# Mutating a minibinder against Na(+)-translocating NADH-quinone reductase subunit F

The target was Na(+)-translocating NADH-quinone reductase subunit F, from bacteria.

Target sequence, possibly a single domain: MSKPLTEQELHNLAMNHVGKDLEDQGFQFITINNKLEKHPQFICVDKNNQCYYVIVRAVKLPFNPYKYNVVWMESFKYHAYRKNAKVLYAGIGLGNAEDENLPLYIDQDYLFEYTGIQTLQTILN

Starting binder sequence: MKERIVYKFPDSDDFFDNFIEEMEKELKKSGLSRDEFEEKQNDEEKNVRAVPEDGYFIIYLREEE

Backbone model:
């Protein structure tokens, strides 16, 4: 008897996908925070010691993983700017493989839509 | 074009914590899911300007005519 995934479990799935992508691209992690509603989800650096704050957003399809709250994001960009960090965004759309109106269930296949890791435009100007 | 202030926060080390607290209160008050709340705010996406100004971080809503 399957149970629907919780919001935290959906977030964990998204974190796993993005974390692996960051690692594969050569980022080195400073902080990983998988608690729901805590931001950023990752603090990492590239080979040039540039710091990045990574925002991971998991959405239930058919909500669009490419869209995010602009007011929130502009505020977060300024937060990152104050810390000399750039912002990366990764959106993860997750959906029931058979019916978009059903939740995801533990141990079942799911649809997966990934924006890739996107560098956001800077806050100033 | 007209602009009005929709949010204004002191530009301090805790400004983002204050912003998050306010947004979470609005989310709970709305009765919407997080995705629905965000989609509603995205309707104004191209009309928002967020800037540090005069010791505050200010979010303006631009209304085009």
């Amino acid at each position: 008897m399957s149970k629907p995934l919780t919001e935290q479990e959906l977030h964990n799935l998204a974190m796993n996908h993005v974390g692996k992508d960051l690692e594969d691209q050569g980022f080195q992690f400073i902080t990983i925070n998988n608690k729901l509603e805590k931001h950023p989800q990752f603090i990492c650096v590239d080979k040039n010691n540039q710091c990045y704050y990574v925002i991971v957003r998991a959405v239930k399809l058919p909500f669009n993983p490419y869209k995010y709250n602009v007011v929130w994001m502009e505020s977060f960009k300024y937060h990152a700017y104050r810390k000399n960090a750039k912002v990366l965004y990764a959106g993860i759309g997750l959906g029931n493989a058979e019916d978009e109106n059903l939740p995801l269930y533990i141990d079942q296949d799911y649809l997966f839509e990934y924006t890739g890791i996107q560098t956001l435009q800077t806050i100033l100007n | 074009m007209k602009e009005r202030i929709v949010y204004k926060f002191p530009d301090s080390d805790d400004f983002f914590d204050n912003f998050i607290e306010e947004m979470e209160k609005e989310l709970k008050k709305s009765g919407l899911s997080r995705d629905e709340f965000e989609e509603k705010q995205n309707d104004e996406e191209k009309n928002v300007r967020a800037v540090p100004e005069d010791g505050y971080f200010i979010i303006y809503l631009r209304e085009e005519e």

All structures and outcomes here were predicted computationally, and none was tested experimentally.

## Step 1: F15I/E38Q

In the binder's first helix, F15 lay against target Y78, H79 and R82. In its second helix, E38 formed a salt bridge with target R57. F15I/E38Q left predicted affinity about the same, and the starting design remained the running best.

The smaller I15 reached only target Y78, while neutral Q38 touched target R57 and N69 without a salt bridge. Binder E45 gained a salt bridge to target K77 but also approached the like-charged target E74. The gains and losses may have cancelled.

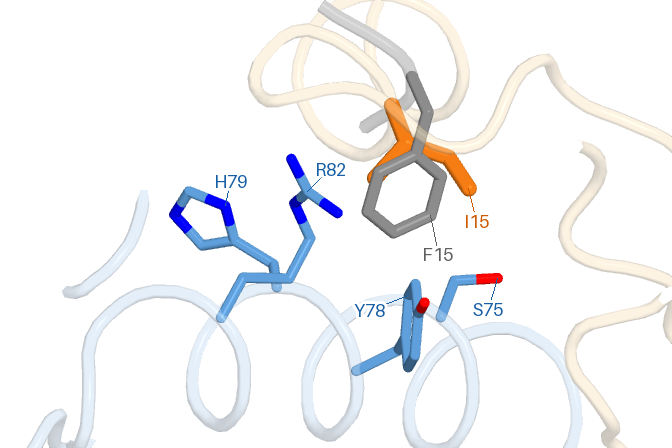
F15I is shown with the old side chain in gray, the new one in orange, and target S75, Y78, H79 and R82 in blue. Only one of the repeated predictions is pictured each time, with dashes for its possible hydrogen bonds; the text goes by what most predictions agree on, which may be fewer bonds.

## Step 2: R34H/A50H

Binder R34, in the second helix, paired with target E7, and binder A50, in the second strand, touched target E74. R34H/A50H came out behind in the prediction.

The variant could not be placed reliably on the target, so its contacts were unknown. A shorter, mostly neutral histidine might have lost arginine's salt bridge, and a ring in place of alanine might have crowded the target helix.

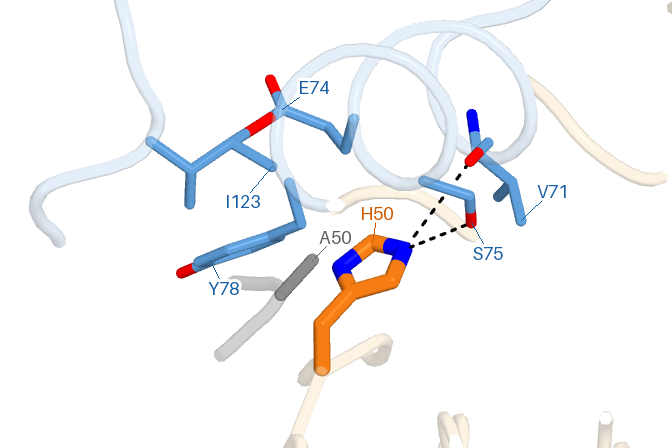
A50H is shown among target V71, E74, S75, Y78 and I123.

## Step 3: D13E/I20D

D13E/I20D lengthened a binder loop residue that formed a salt bridge with target R82, and put a charge on a first-helix residue that rested against target W72. The pair was predicted to diminish binding.

No dependable arrangement of the complex emerged. Pressing aspartate against tryptophan would probably strip water from a charge without offering it a partner, although D13E may also have contributed.

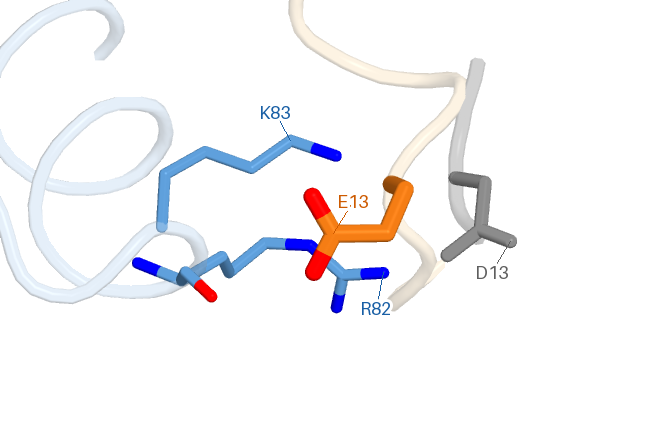
D13E is overlaid on the earlier design's pose beside target R82 and K83.

## Step 4: F16L/D35E

The binder's first helix presented F16 to target W72, S75, F76 and H79, while its second presented D35 to target V59 and F63. With F16L/D35E, predicted affinity was lower.

The binder's position became uncertain. Leucine may have filled the largely aromatic patch less fully than phenylalanine, and glutamate may have been too long for the aspartate's site. Their effects could not be separated.

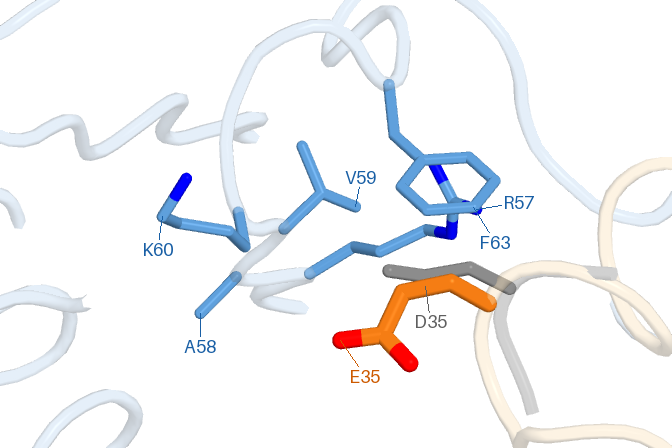
D35E appears beside target R57, A58, V59, K60 and F63.

## Step 5: D11W

Binder loop residue D11 leaned on target Y78, hydrogen-bonded to it, and made a salt bridge with target R82. D11W was far inferior by the score.

The model offered no trustworthy contacts, but a single mutation tied the loss to this position. Tryptophan is bulky and uncharged, so it probably could not replace a small carboxylate that served two polar partners at once, even with an aromatic neighbor available.

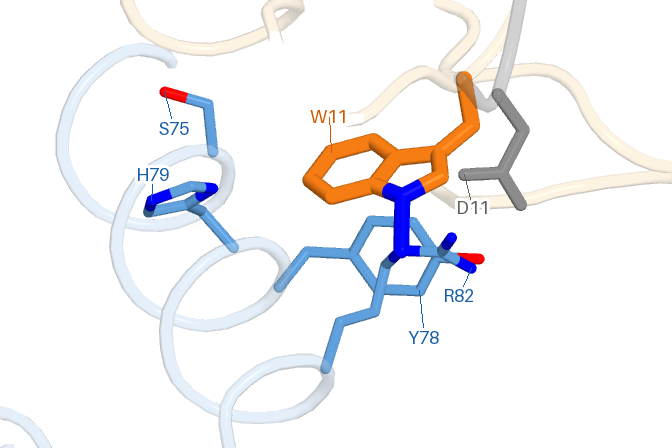
D11W is shown with target S75, Y78, H79 and R82.

## Step 6: D11T/F15L

D11T/F15L changed two binder residues facing the same stretch of target helix. Both had touched target Y78 and R82, and F15 had also reached target H79. The variant came out behind in the prediction.

Its binding geometry was unresolved. Threonine can hydrogen-bond but, like tryptophan, lacks a negative charge, which was consistent with a need for an acid at position 11. The loss of the ring at position 15 could also have mattered.

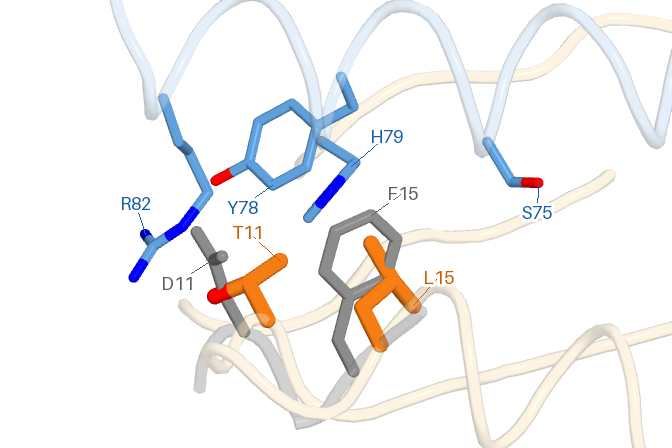
F15L and D11T are shown near target S75, Y78, H79 and R82.

## Step 7: I59R

In the binder's third strand, I59 made a hydrophobic contact with target V71. I59R was predicted to diminish binding sharply.

The modelled complex was too uncertain to read. Valine offers nothing to balance a charge, so the likely difficulty was fitting a long, positive side chain into a nonpolar space. The binder's own packing might have suffered too.

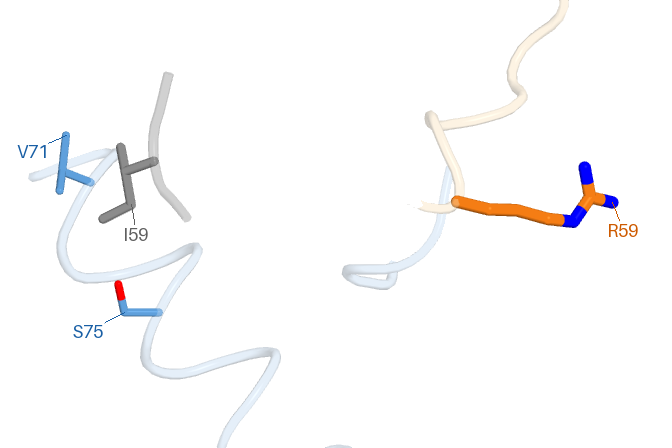
I59R is superimposed on the earlier design's pose near target V71 and S75.

## Step 8: F16A/P52V

Binder F16 sat among target W72, S75, F76 and H79, and binder loop residue P52 touched target Y78 and L124. Predicted affinity was lower for F16A/P52V.

The prediction did not settle on a reliable placement. Alanine would leave most of the phenylalanine's space empty, while valine would remove proline's constraint on the loop backbone. Either could have explained the decline.

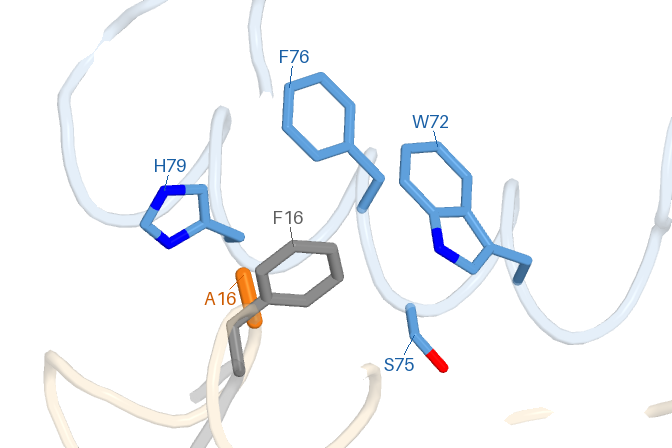
F16A is laid onto the earlier design's pose with target W72, S75, F76 and H79.

## Step 9: R34Y

R34Y replaced only the binder's second-helix arginine, the salt-bridge partner of target E7. It was inferior by the score, leaving the starting design as the running best.

Where the tyrosine sat could not be established. Neither it nor the histidine of step 2 carried a dependable positive charge, suggesting that arginine's charge and reach suited this acidic part of the target.

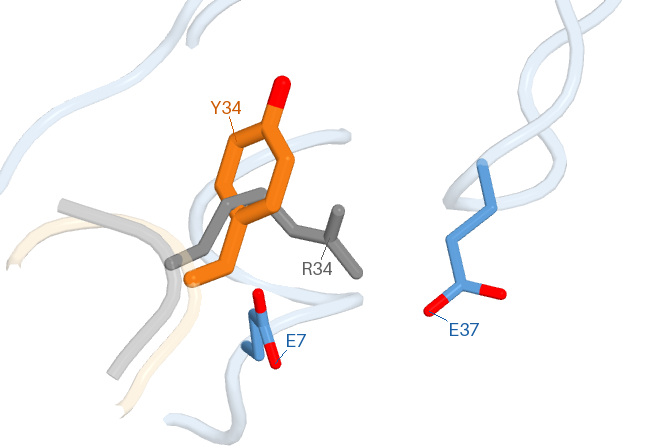
R34Y is overlaid on the earlier design's pose beside target E7 and E37.

## Step 10: E38D/Q41M

Both mutations in E38D/Q41M fell in the binder's second helix, where E38 paired with target R57 and Q41 hydrogen-bonded to target N69. Together they were predicted to boost binding greatly, and the variant became the running best.

The shorter D38 kept the salt bridge. M41 gave up the hydrogen bond but stayed against target N69 and also reached target V71. Binder M23 now met that valine as well, and binder E39 gained contact with target K67 and a hydrogen bond to the backbone of target N64. Methionine plausibly extended the hydrophobic cover over the valine while the shorter acid let the helix sit closer, but neither mutation was tried alone.

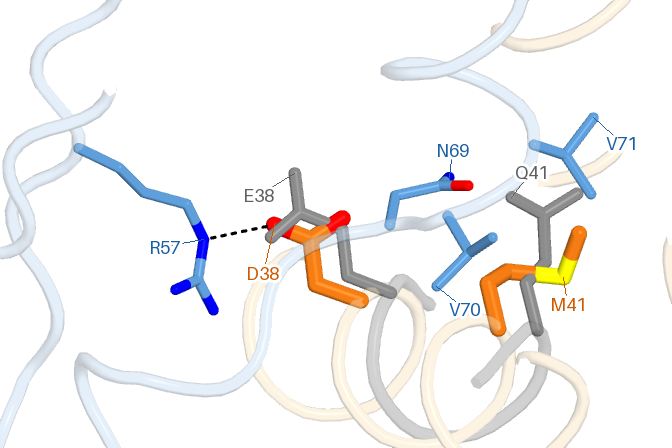
E38D and Q41M are shown with target R57, N69, V70 and V71.

## Step 11: V48I

In the binder's second strand, V48 touched target V71. Adding V48I to E38D/Q41M came out ahead in the prediction, and the design with all three mutations became the running best.

Larger by one carbon, I48 lay against target V70 instead. Binder F19 gained target F76, and binder M23 gained target W72. In exchange, binder D13 lost its salt bridge to target R82, binder F15 left that arginine, and binder F16 left target W72. Binder R34 also neared the like-charged target R57. A slightly different seating with better hydrophobic fit may have outweighed those costs.

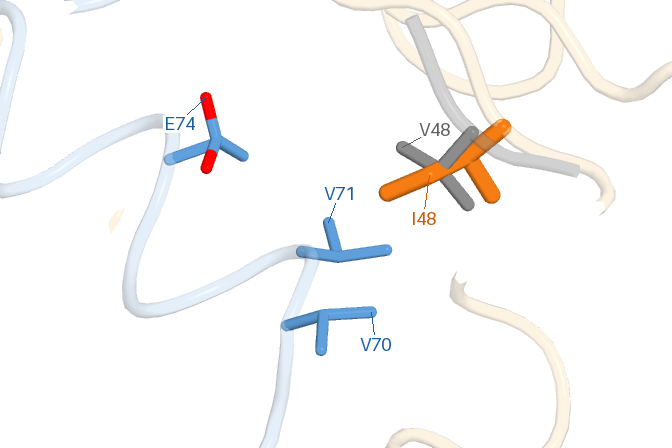
V48I appears alongside target V70, V71 and E74.

## Step 12: S12T

Binder loop residue S12 made a backbone hydrogen bond with target R82. With S12T, predicted affinity was lower than for the running best.

T12 only grazed the arginine. Binder D13 regained its salt bridge, but binder F19 and M23 lost target F76 and W72, respectively. Threonine branches close to the backbone and may have disfavored the loop shape that supported the hydrogen bond.

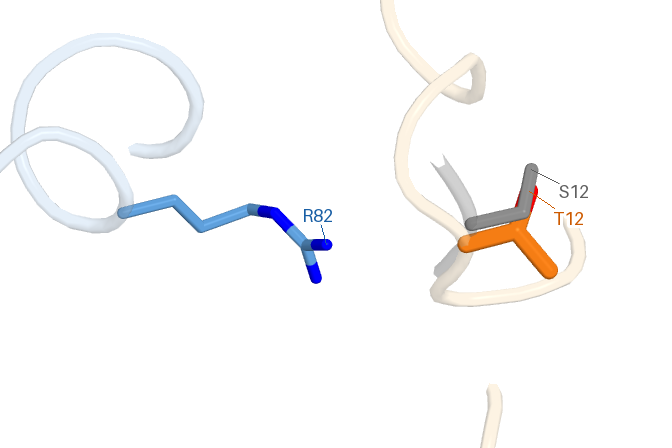
S12T is shown next to target R82.

## Step 13: D35S/F57Y

In the running best, binder D35 formed a salt bridge with target R57, hydrogen-bonded to the backbone of target K60, and touched target V59 and F63. Binder F57, in the third strand, contacted target E74, S75, Y78 and I123. D35S/F57Y came out far behind in the prediction.

S35 kept the hydrogen bond and target F63 but lost the salt bridge and target V59. Y57 hydrogen-bonded to the backbone of target E74 and no longer reached target I123. The new bond apparently could not repay the lost charge pairing and packing.

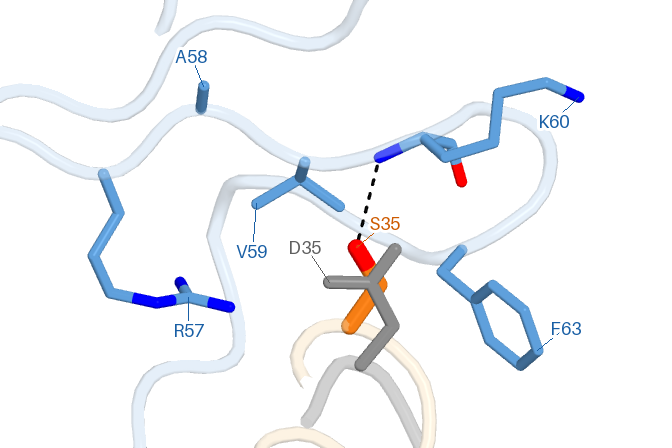
D35S is shown with target R57, A58, V59, K60 and F63.

## Step 14: K46P/F57Y

K46P/F57Y paired the same change to the binder ring beside target Y78 and I123 with a proline at binder K46, a second-helix residue with no consistent target partner. This combination was inferior by the score.

P46 likewise had no lasting contact, and Y57 behaved as in step 13. Proline may have strained the helix, or the tyrosine hydroxyl may have displaced the ring. The larger drop in step 13 suggested that D35S carried its own cost, although F57Y was not isolated in either variant.

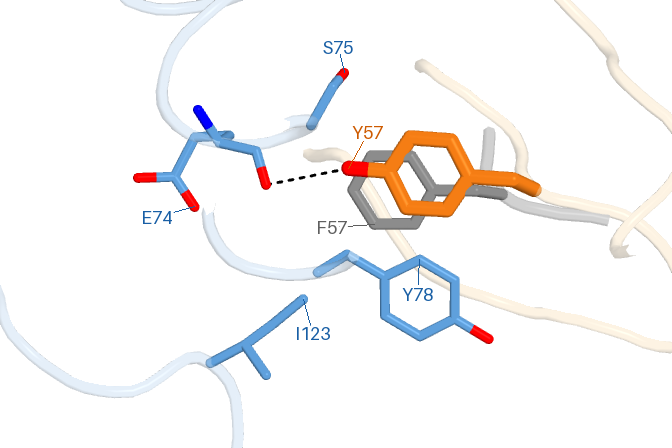
F57Y appears among target E74, S75, Y78 and I123.

## Step 15: V6I/D13E

Binder V6, in the first strand, made no regular contact with the target, and binder D13 now only brushed target R82. V6I/D13E was predicted to diminish binding.

Neither new residue engaged the target any more than the old one, so their own contacts did not explain the result. Elsewhere, binder F19 traded target F76 for V71 and binder M23 lost target W72, which pointed to a possible indirect effect.

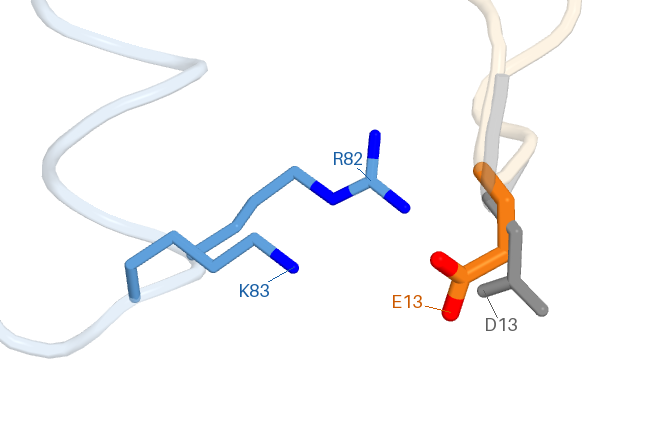
D13E is shown near target R82 and K83.

## Step 16: N18D/L27R

N18D/L27R introduced charges at two positions in the binder's first helix, neither of which steadily touched the target. Predicted affinity was much lower.

The new side chains also stayed out of the interface, yet binder S12 lost its hydrogen bond to target R82, and binder F19 and I20 lost target F76 and W72, respectively. The charges may have disturbed the helix or its packing within the binder, particularly if the leucine had supported the core.

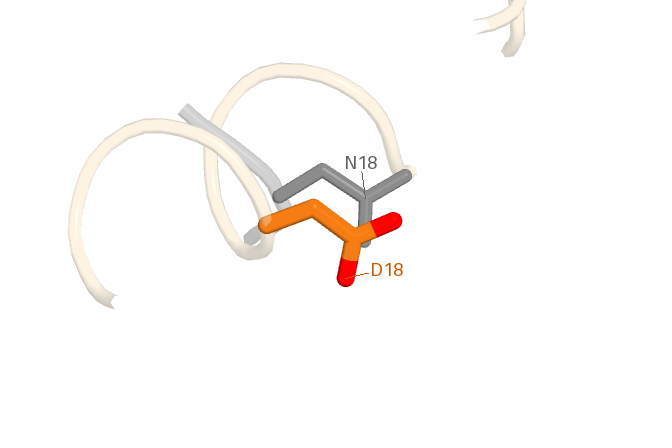
N18D is shown with no target residue near enough to draw.

## Step 17: D13E/P52V

Two binder loops changed in D13E/P52V: D13 sat at the fringe of target R82, and P52 rested on target Y78. By the score, the variant was far inferior to the running best.

Both replacements kept those partners, leaving no obvious local cause. However, binder F15 lost target H79, and binder F19 and M23 lost target F76 and W72. Proline's rigidity may have helped position the interface, as was possible in step 8, but D13E could have shared the responsibility.

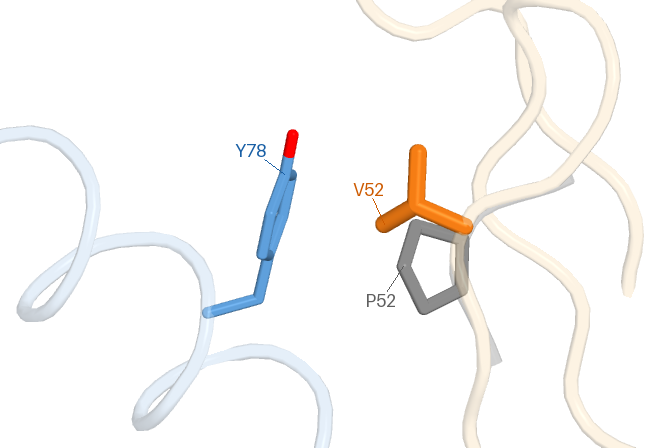
P52V is shown against target Y78.

## Step 18: D35E

D35E, this time alone, lengthened the binder aspartate that engaged target R57, V59, F63 and the backbone of target K60. It came out behind in the prediction.

E35 still touched target V59 and F63 but made neither the salt bridge nor the hydrogen bond. Since the charge was unchanged, the extra methylene probably carried the carboxylate past its partners. Together with the serine variant, this suggested that the site favored both aspartate's charge and its length.

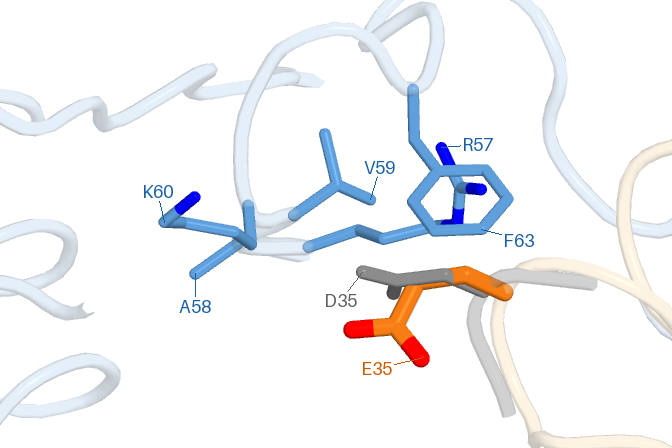
D35E is shown among target R57, A58, V59, K60 and F63.

## Step 19: F16I

In the running best, binder F16 lay against target H39, F76 and H79. F16I was predicted to diminish binding substantially.

I16 retained target F76 and H79, while target H39 met binder I20 instead. Binder F19 lost target F76, binder M23 lost target V71, and binder D43 lost a salt bridge to target K67. A flat ring probably fitted these aromatic neighbors better than an aliphatic side chain, in keeping with the paired variants that carried leucine or alanine here.

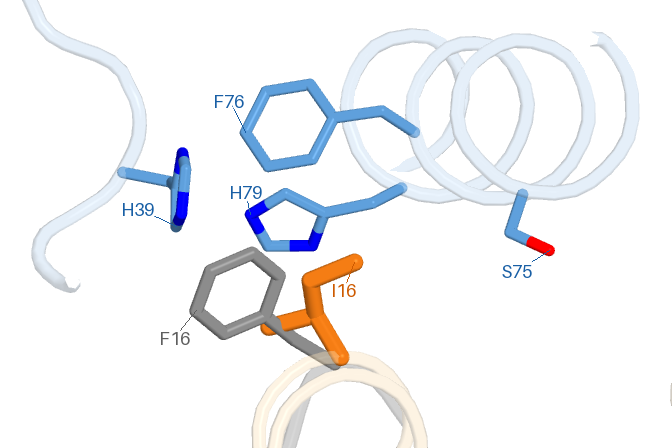
F16I appears with target H39, S75, F76 and H79.

## The final design

The overall best was the step 11 design, E38D/Q41M/V48I. Its predicted affinity was far higher than the starting design's, and its interface was modelled with confidence.

Final binder sequence: MKERIVYKFPDSDDFFDNFIEEMEKELKKSGLSRDEFDEKMNDEEKNIRAVPEDGYFIIYLREEE

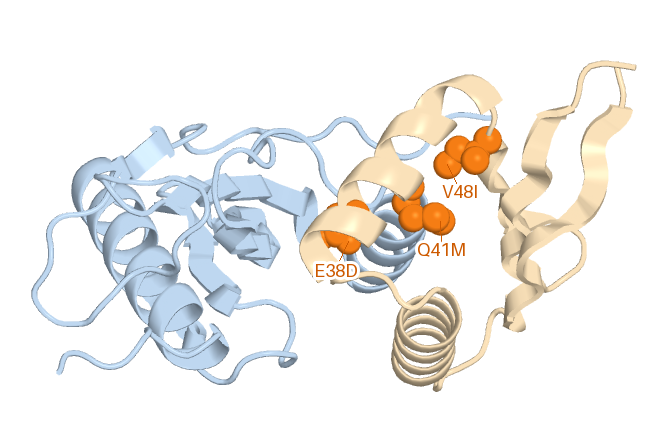
The whole final complex shows the target in pale blue and the binder in pale orange, with the side chains changed by E38D/Q41M/V48I as orange spheres.

## What this target wanted from a binder

The predictions favored broad hydrophobic cover of the target helix running from V70 to R82. Binder M23, M41, I48 and I59 covered target V70 and V71, with isoleucine preferred to valine at position 48. Binder F15, F16, F19, I20 and F57 met the helix's aromatic residues. Phenylalanine mattered at position 16, whereas position 15 tolerated isoleucine alongside E38Q. Every variant of the final design lost the contact between binder F19 and target F76, though that did not prove it caused their declines.

Around this patch, the predictions favored closely fitted charges: binder D11 for target Y78 and R82, binder R34 for target E7 and E37, and binder D35 for target R57 and the K60 backbone. Binder D38 also paired with target R57, but its benefit was seen only together with M41.

The predictions argued against charges at hydrophobic binder positions such as 59, neutral replacements at 11 or 34, a longer acid at 35 and branching at 12. More tentatively, because the evidence came from paired mutations, they favored keeping binder I20, L27, P52 and F57, and keeping proline out of the second helix.